The target is a GIY-YIG domain-containing protein from Alphaproteobacteria. Its site combines aromatic side chains, the exposed backbone of a strand and a rim of mostly positive charges.

Target sequence: MWVYIMASQKHGTLYVGVTNSLARRMSEHRDGHGSAFAKRYGVTRLVYAEAFDRAEEAIDQETRIKGWRRAWKIALIEKGNPDWNDLYGTVHLD

The starting design is a helical minibinder of 71 residues: SALARRAAELKADLRSYVEENGLDFDKVVAAFAKGEGKAYISSQSPTVIEEIDFLYQLLVDQEEEVREAAQ

Computed backbone of the complex, before any changes:
């Protein structure tokens, strides 16, 4: 189970999500088979990903991060990915 | 401003999508604000649930950016 953050660009619009298959979920977004609104608003770059062994842990973390201020979400992203690189092309996640 | 206009567009998209799926916009927004939104719309398809969740998050994020820019 994965908690992830999508962004439109560095310091852009942020979306926090959870999925059981990050590779499948990101492929869906890129192929236009994910959220039509994600495509419309350009929120397509994977900037943060965190793996969990238990679904409950991932759901709890997603809920916490969703409630954070933007500055805190940005700090979380920049801790491991200061340049906001798209992580999908560099990580094969299942 | 351009930020305020984008927030208004997001809100309009959320309202339209929620109402097109037979849901009450004010009740959906209230449920999402409490962290109970997905449960409230759990009878909807996974696609509808995901789209509403996505739009709501973008709206909240964009409205926060607008407030911060106004300070």
């Amino acid at each position: 189970m994965w908690v992830y953050i999508m962004a439109s660009q560095k310091h852009g619009t942020l979306y926090v999500g959870v999925t059981n298959s990050l590779a499948r979920r990101m492929s869906e977004h890129r192929d236009g088979h994910g959220s039509a609104f994600a495509k419309r608003y350009g929120v397509t770059r994977l900037v943060y990903a965190e793996a969990f062994d238990r679904a409950e842990e991932a759901i709890d973390q997603e809920t916490r991060i969703k409630g954070w201020r933007r500055a805190w979400k940005i700090a979380l992203i920049e801790k491991g990915n200061p340049d906001w690189n798209d992580l999908y092309g560099t990580v094969h996640l299942d | 401003s351009a930020l305020a206009r984008r927030a208004a567009e997001l809100k309009a998209d959320l309202r339209s999508y929620v109402e097109e799926n037979g849901l009450d916009f004010d009740k959906v927004v209230a449920a999402f604000a409490k962290g109970e939104g997905k449960a409230y719309i759990s009878s909807q398809s996974p696609t509808v649930i995901e789209e509403i969740d996505f739009l709501y998050q973008l709206l909240v994020d964009q409205e926060e950016e607008v407030r911060e820019a106004a300070q």

All structures and effects on binding here are computational predictions, not measurements. Each mutant is made from the running best and compared with it.

## Arg6 to Ile

What happens to binding when binder arginine 6 becomes isoleucine? It likely stays put. Arg6, in the first helix, rests against target Tyr41 and hydrogen bonds to its backbone. Isoleucine makes no lasting contact, which suggests these interactions are dispensable. The starting design stays.

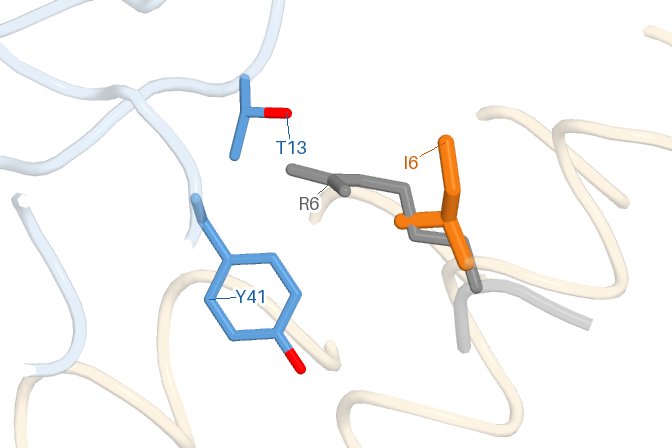
Arginine 6 to isoleucine, with the old side chain gray, the new one orange and target Thr13 and Tyr41 blue. In every panel, a dashed line is a polar contact in that particular model; only those that persist from model to model count as bonds in the text.

## Phe54 to Val

Is phenylalanine 54 to valine likely to harm binding? No, it is likely beneficial. In the binder's fourth helix, Phe54 touches target Tyr15, Phe37, Ala38 and Val43. Valine keeps all but Val43, so a smaller hydrophobic group may fit this space more comfortably. This mutant becomes the running best.

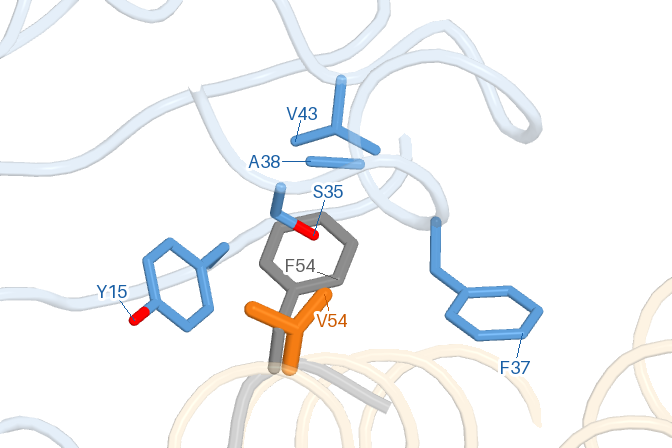
Phenylalanine 54 to valine, among target Tyr15, Phe37, Ala38 and Val43.

## Arg6 to Leu

Which direction does predicted affinity move with arginine 6 to leucine? Hardly anywhere. In the running best, Arg6 hydrogen bonds to target Thr13 as well as the Tyr41 backbone. Leucine gives up both bonds at little apparent cost and still touches Tyr41. Arginine is retained.

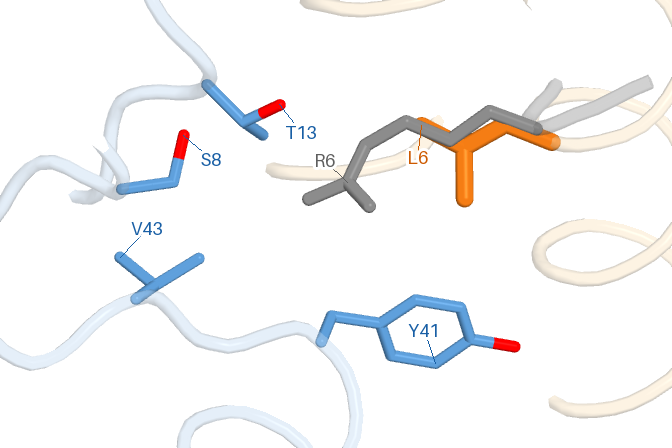
Arginine 6 to leucine, near target Thr13, Tyr41 and Val43.

## Arg6 to Gln

How would arginine 6 to glutamine change the interaction? It likely wouldn't. Although polar, glutamine also loses both hydrogen bonds while staying against target Tyr41. Binder Asp61 gains a contact with target Thr13, but the mutation is not kept.

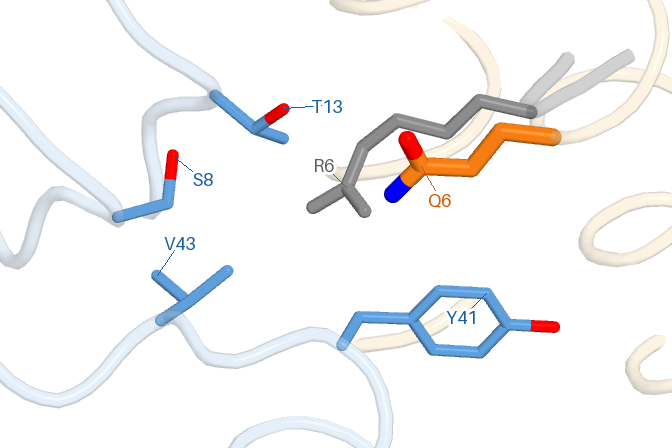
Arginine 6 to glutamine, near target Thr13, Tyr41 and Val43.

## Arg6 to Trp

In the model, does arginine 6 to tryptophan tighten or loosen the complex? It loosens it. Tryptophan touches target Tyr41 and loses the same bonds as leucine and glutamine, so its rigid bulk is a likelier cause than the missing bonds. Arg6 stays.

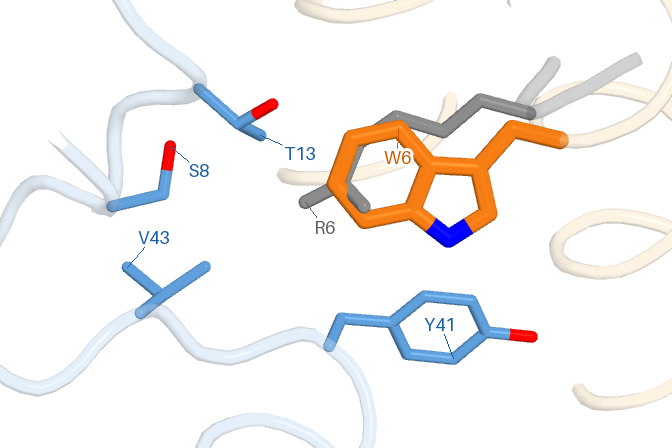
Arginine 6 to tryptophan, near target Thr13, Tyr41 and Val43.

## Leu55 to Val

Does leucine 55 to valine compromise binding? Yes, predicted binding is severely compromised. Binder Leu55 lies against target Phe37, and the shorter valine, which also favors helices less, may support that ring poorly. The mutant cannot be placed reliably on the target, so this explanation is tentative. Leucine stays.

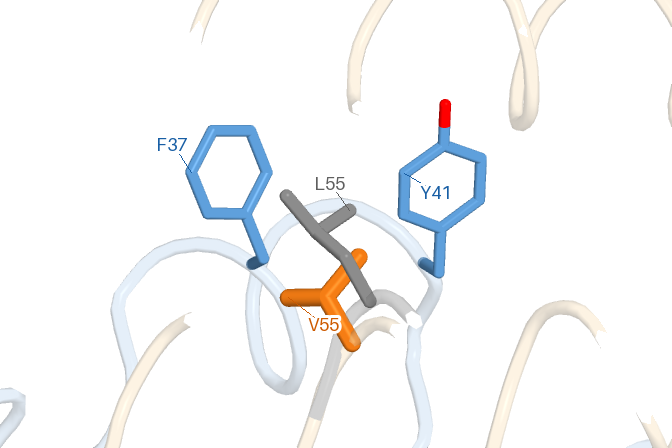
Leucine 55 to valine, overlaid on the earlier design's pose beside target Phe37 and Tyr41.

## Glu65 to Met

What happens to binding in the glutamate 65 to methionine mutant? It likely goes up. Methionine gives up a salt bridge to target Arg70 but still lies against it, while binder Asp61 gains contact with target Thr13. A flexible nonpolar chain may suit the arginine's hydrocarbon stem. Met65 joins Val54 in the running best.

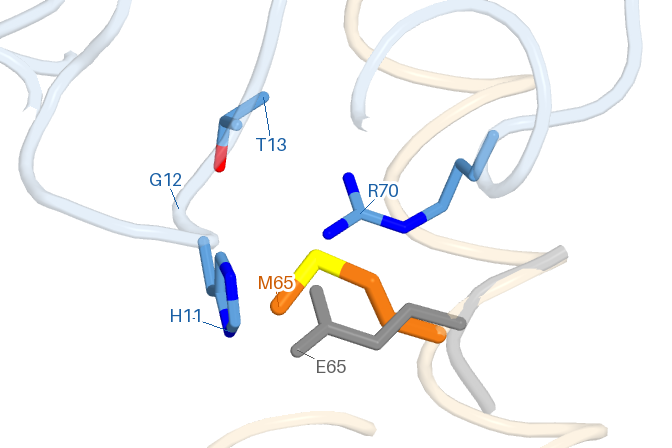
Glutamate 65 to methionine, near target Gly12, Thr13 and Arg70.

## Asp61 to Ala

Is aspartate 61 to alanine likely to harm binding? Yes, it is likely very harmful. Binder Asp61 touches target Thr13, Leu14 and Arg70, hydrogen bonding to the Leu14 backbone and pairing with the charge of Arg70. Alanine keeps none of this, and binder Arg6, Glu9 and Leu10 lose contacts with target Tyr41. Aspartate seems to anchor the wider interface, and it stays.

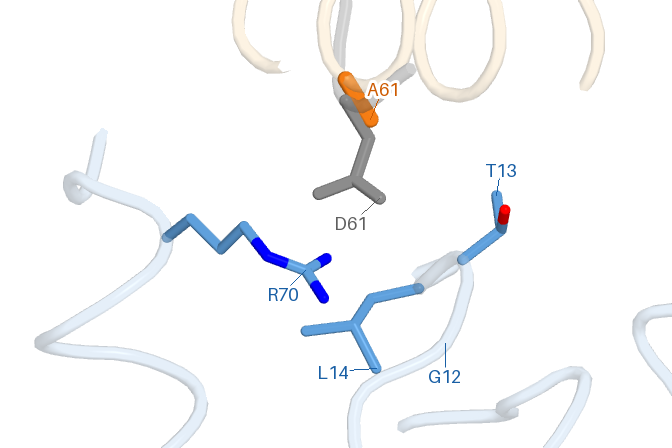
Aspartate 61 to alanine, beside target Thr13, Leu14 and Arg70.

## Glu64 to Asp

Which direction does predicted affinity move with glutamate 64 to aspartate? Downward. Aspartate still touches target Arg70 but loses the hydrogen bond to its backbone and the contact with target Arg69. Binder Glu68 also loses its salt bridge to Arg70. Negative charge alone appears insufficient, and glutamate remains.

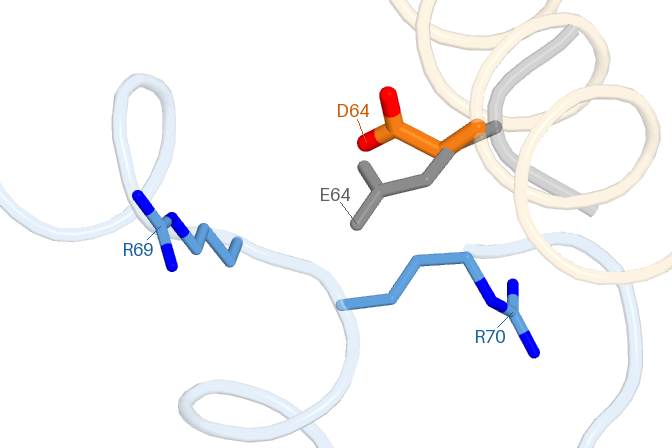
Glutamate 64 to aspartate, beside target Arg69 and Arg70.

## Leu10 to Ile

How would leucine 10 to isoleucine change the interaction? It is predicted to strengthen it. Both residues sit against target Tyr41 and make a backbone hydrogen bond with it, so the contacts do not explain the gain. Ile10 is carried forward with Val54 and Met65.

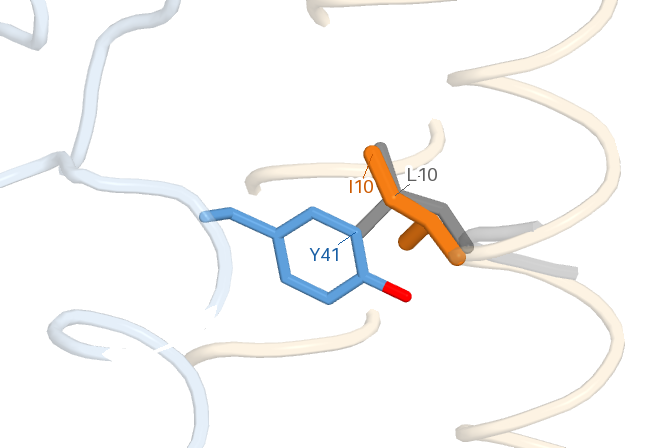
Leucine 10 to isoleucine, beside target Tyr41.

## Glu51 to Arg

Does glutamate 51 to arginine tighten or loosen the modelled complex? It loosens it greatly. Binder Glu51 hydrogen bonds to target Ser35 and the Ala36 backbone and touches Phe37. Arginine keeps only the Phe37 contact. Target Tyr41 gains contact with binder Leu55 but loses interactions with Glu9 and Ile10. This spot probably needs a hydrogen bond acceptor, whereas arginine is a donor. Glutamate stays.

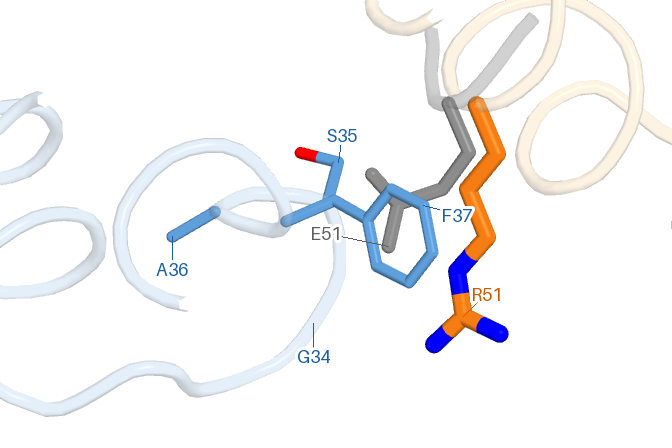
Glutamate 51 to arginine, near target Ser35, Ala36 and Phe37.

## Glu64 to Val

Does glutamate 64 to valine compromise binding? No, predicted binding is about the same. Valine touches target Arg70 without bonding to its backbone, binder Glu68 loses its salt bridge, and binder Asp61 parts from target Thr13. Aspartate shares the first two losses, so they alone seem not to explain its decline. The running best is unchanged.

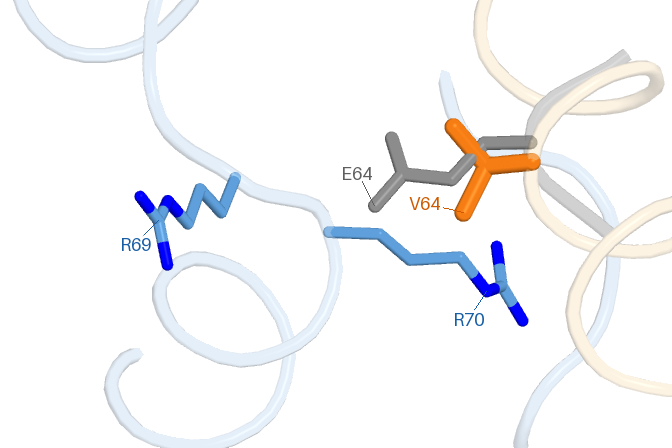
Glutamate 64 to valine, beside target Arg69 and Arg70.

## Tyr40 to Leu

What happens to binding when binder tyrosine 40 becomes leucine? It likely stays put. Neither side chain makes lasting contact with the target from this position in the third helix, which probably explains the tolerance. The mutation is not kept.

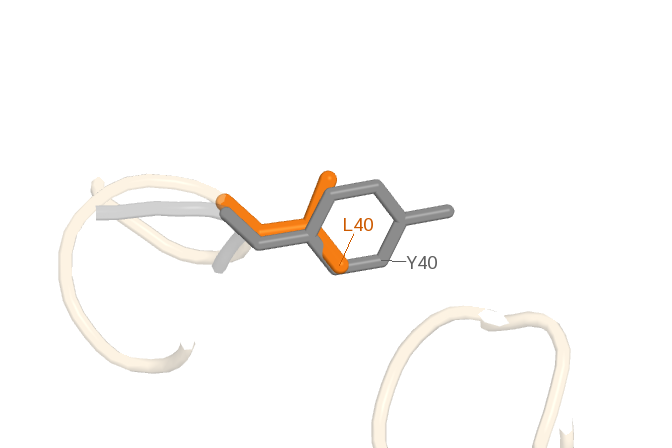
Tyrosine 40 to leucine, with no target residue close enough to draw.

## Leu58 to His

Is leucine 58 to histidine likely to harm binding? Yes, likely by a large margin. Histidine keeps leucine's contacts with target Thr13, Tyr41 and Val43 and adds Tyr15, which also gains a hydrogen bond with binder Asp53. However, binder Glu9, Ile10 and Asp13 each lose an interaction with Tyr41. A polar ring in this largely hydrophobic patch may disturb its neighbors. Leucine stays.

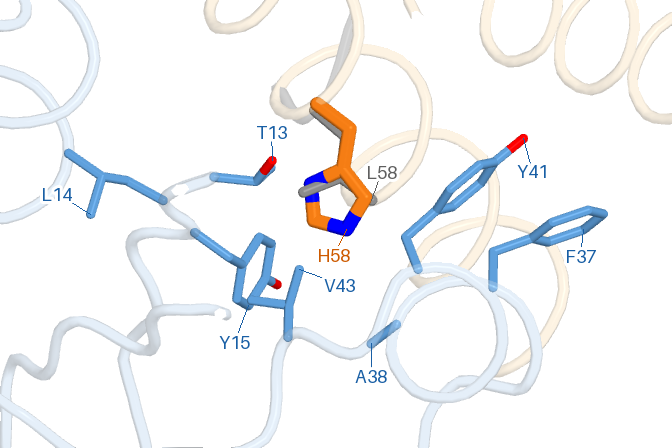
Leucine 58 to histidine, among target Thr13, Tyr15, Tyr41 and Val43.

## Leu55 to Met

Which direction does predicted affinity move with leucine 55 to methionine? Downward. Methionine still meets target Phe37, but binder Val54 loses target Ala38 while binder Leu58 gains target Tyr15. Together with the valine result, this suggests that leucine's shape matters beyond its hydrophobicity. Leu55 is retained.

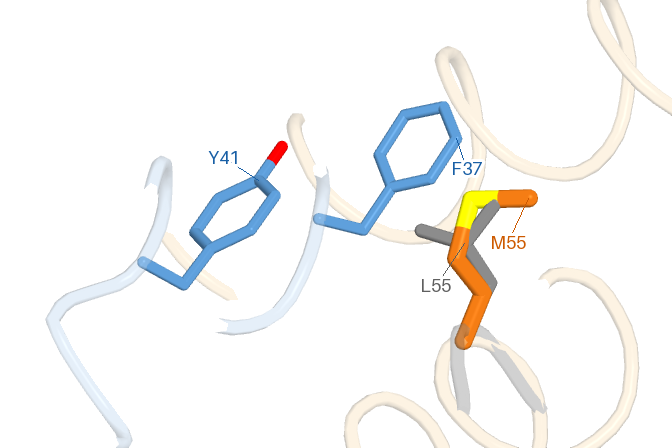
Leucine 55 to methionine, beside target Phe37 and Tyr41.

## Glu64 to Tyr

How would glutamate 64 to tyrosine change the interaction? It is expected to weaken it. Tyrosine rests on target Arg70, but the backbone hydrogen bond and binder Glu68's salt bridge disappear. The valine mutant tolerates both losses, so the contacts leave this decline unexplained. Glutamate stays.

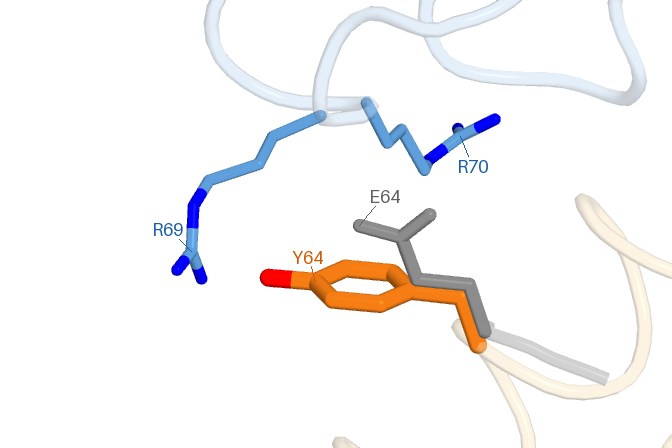
Glutamate 64 to tyrosine, beside target Arg69 and Arg70.

## The overall best

Which design ranks highest? The one combining phenylalanine 54 to valine, glutamate 65 to methionine and leucine 10 to isoleucine. It is predicted to bind far better than the start, and its interface is modelled with confidence.

Final sequence: SALARRAAEIKADLRSYVEENGLDFDKVVAAFAKGEGKAYISSQSPTVIEEIDVLYQLLVDQEEMVREAAQ

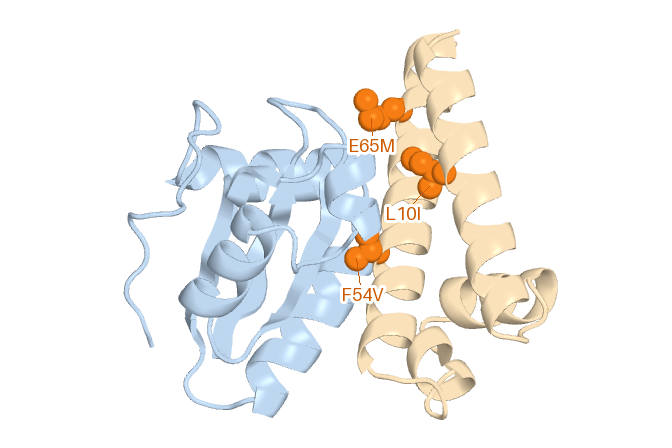
The final complex, with the target pale blue, the binder pale orange and side chains that differ from the start as orange spheres.

What does this target want from a binder? The predictions favor an interface carried by the fourth helix, with a hydrophobic center between two acidic anchors. The center is binder Val54, Leu55 and Leu58, covering target Tyr15, Phe37, Tyr41 and Val43. Binder Glu51 anchors one end at target Ser35 and Ala36, and binder Asp61 holds the other at target Leu14 and Arg70. Farther out, the predictions prefer isoleucine at binder position 10, against target Tyr41, and methionine at 65, against target Gly12 and Arg70.

Binder positions 6, 40 and 64 accept some substitutions, though tryptophan at 6 and aspartate or tyrosine at 64 are disfavored, as are phenylalanine at 54 and methionine at 55. The predictions weigh most heavily against arginine at 51, valine at 55, histidine at 58 and alanine at 61.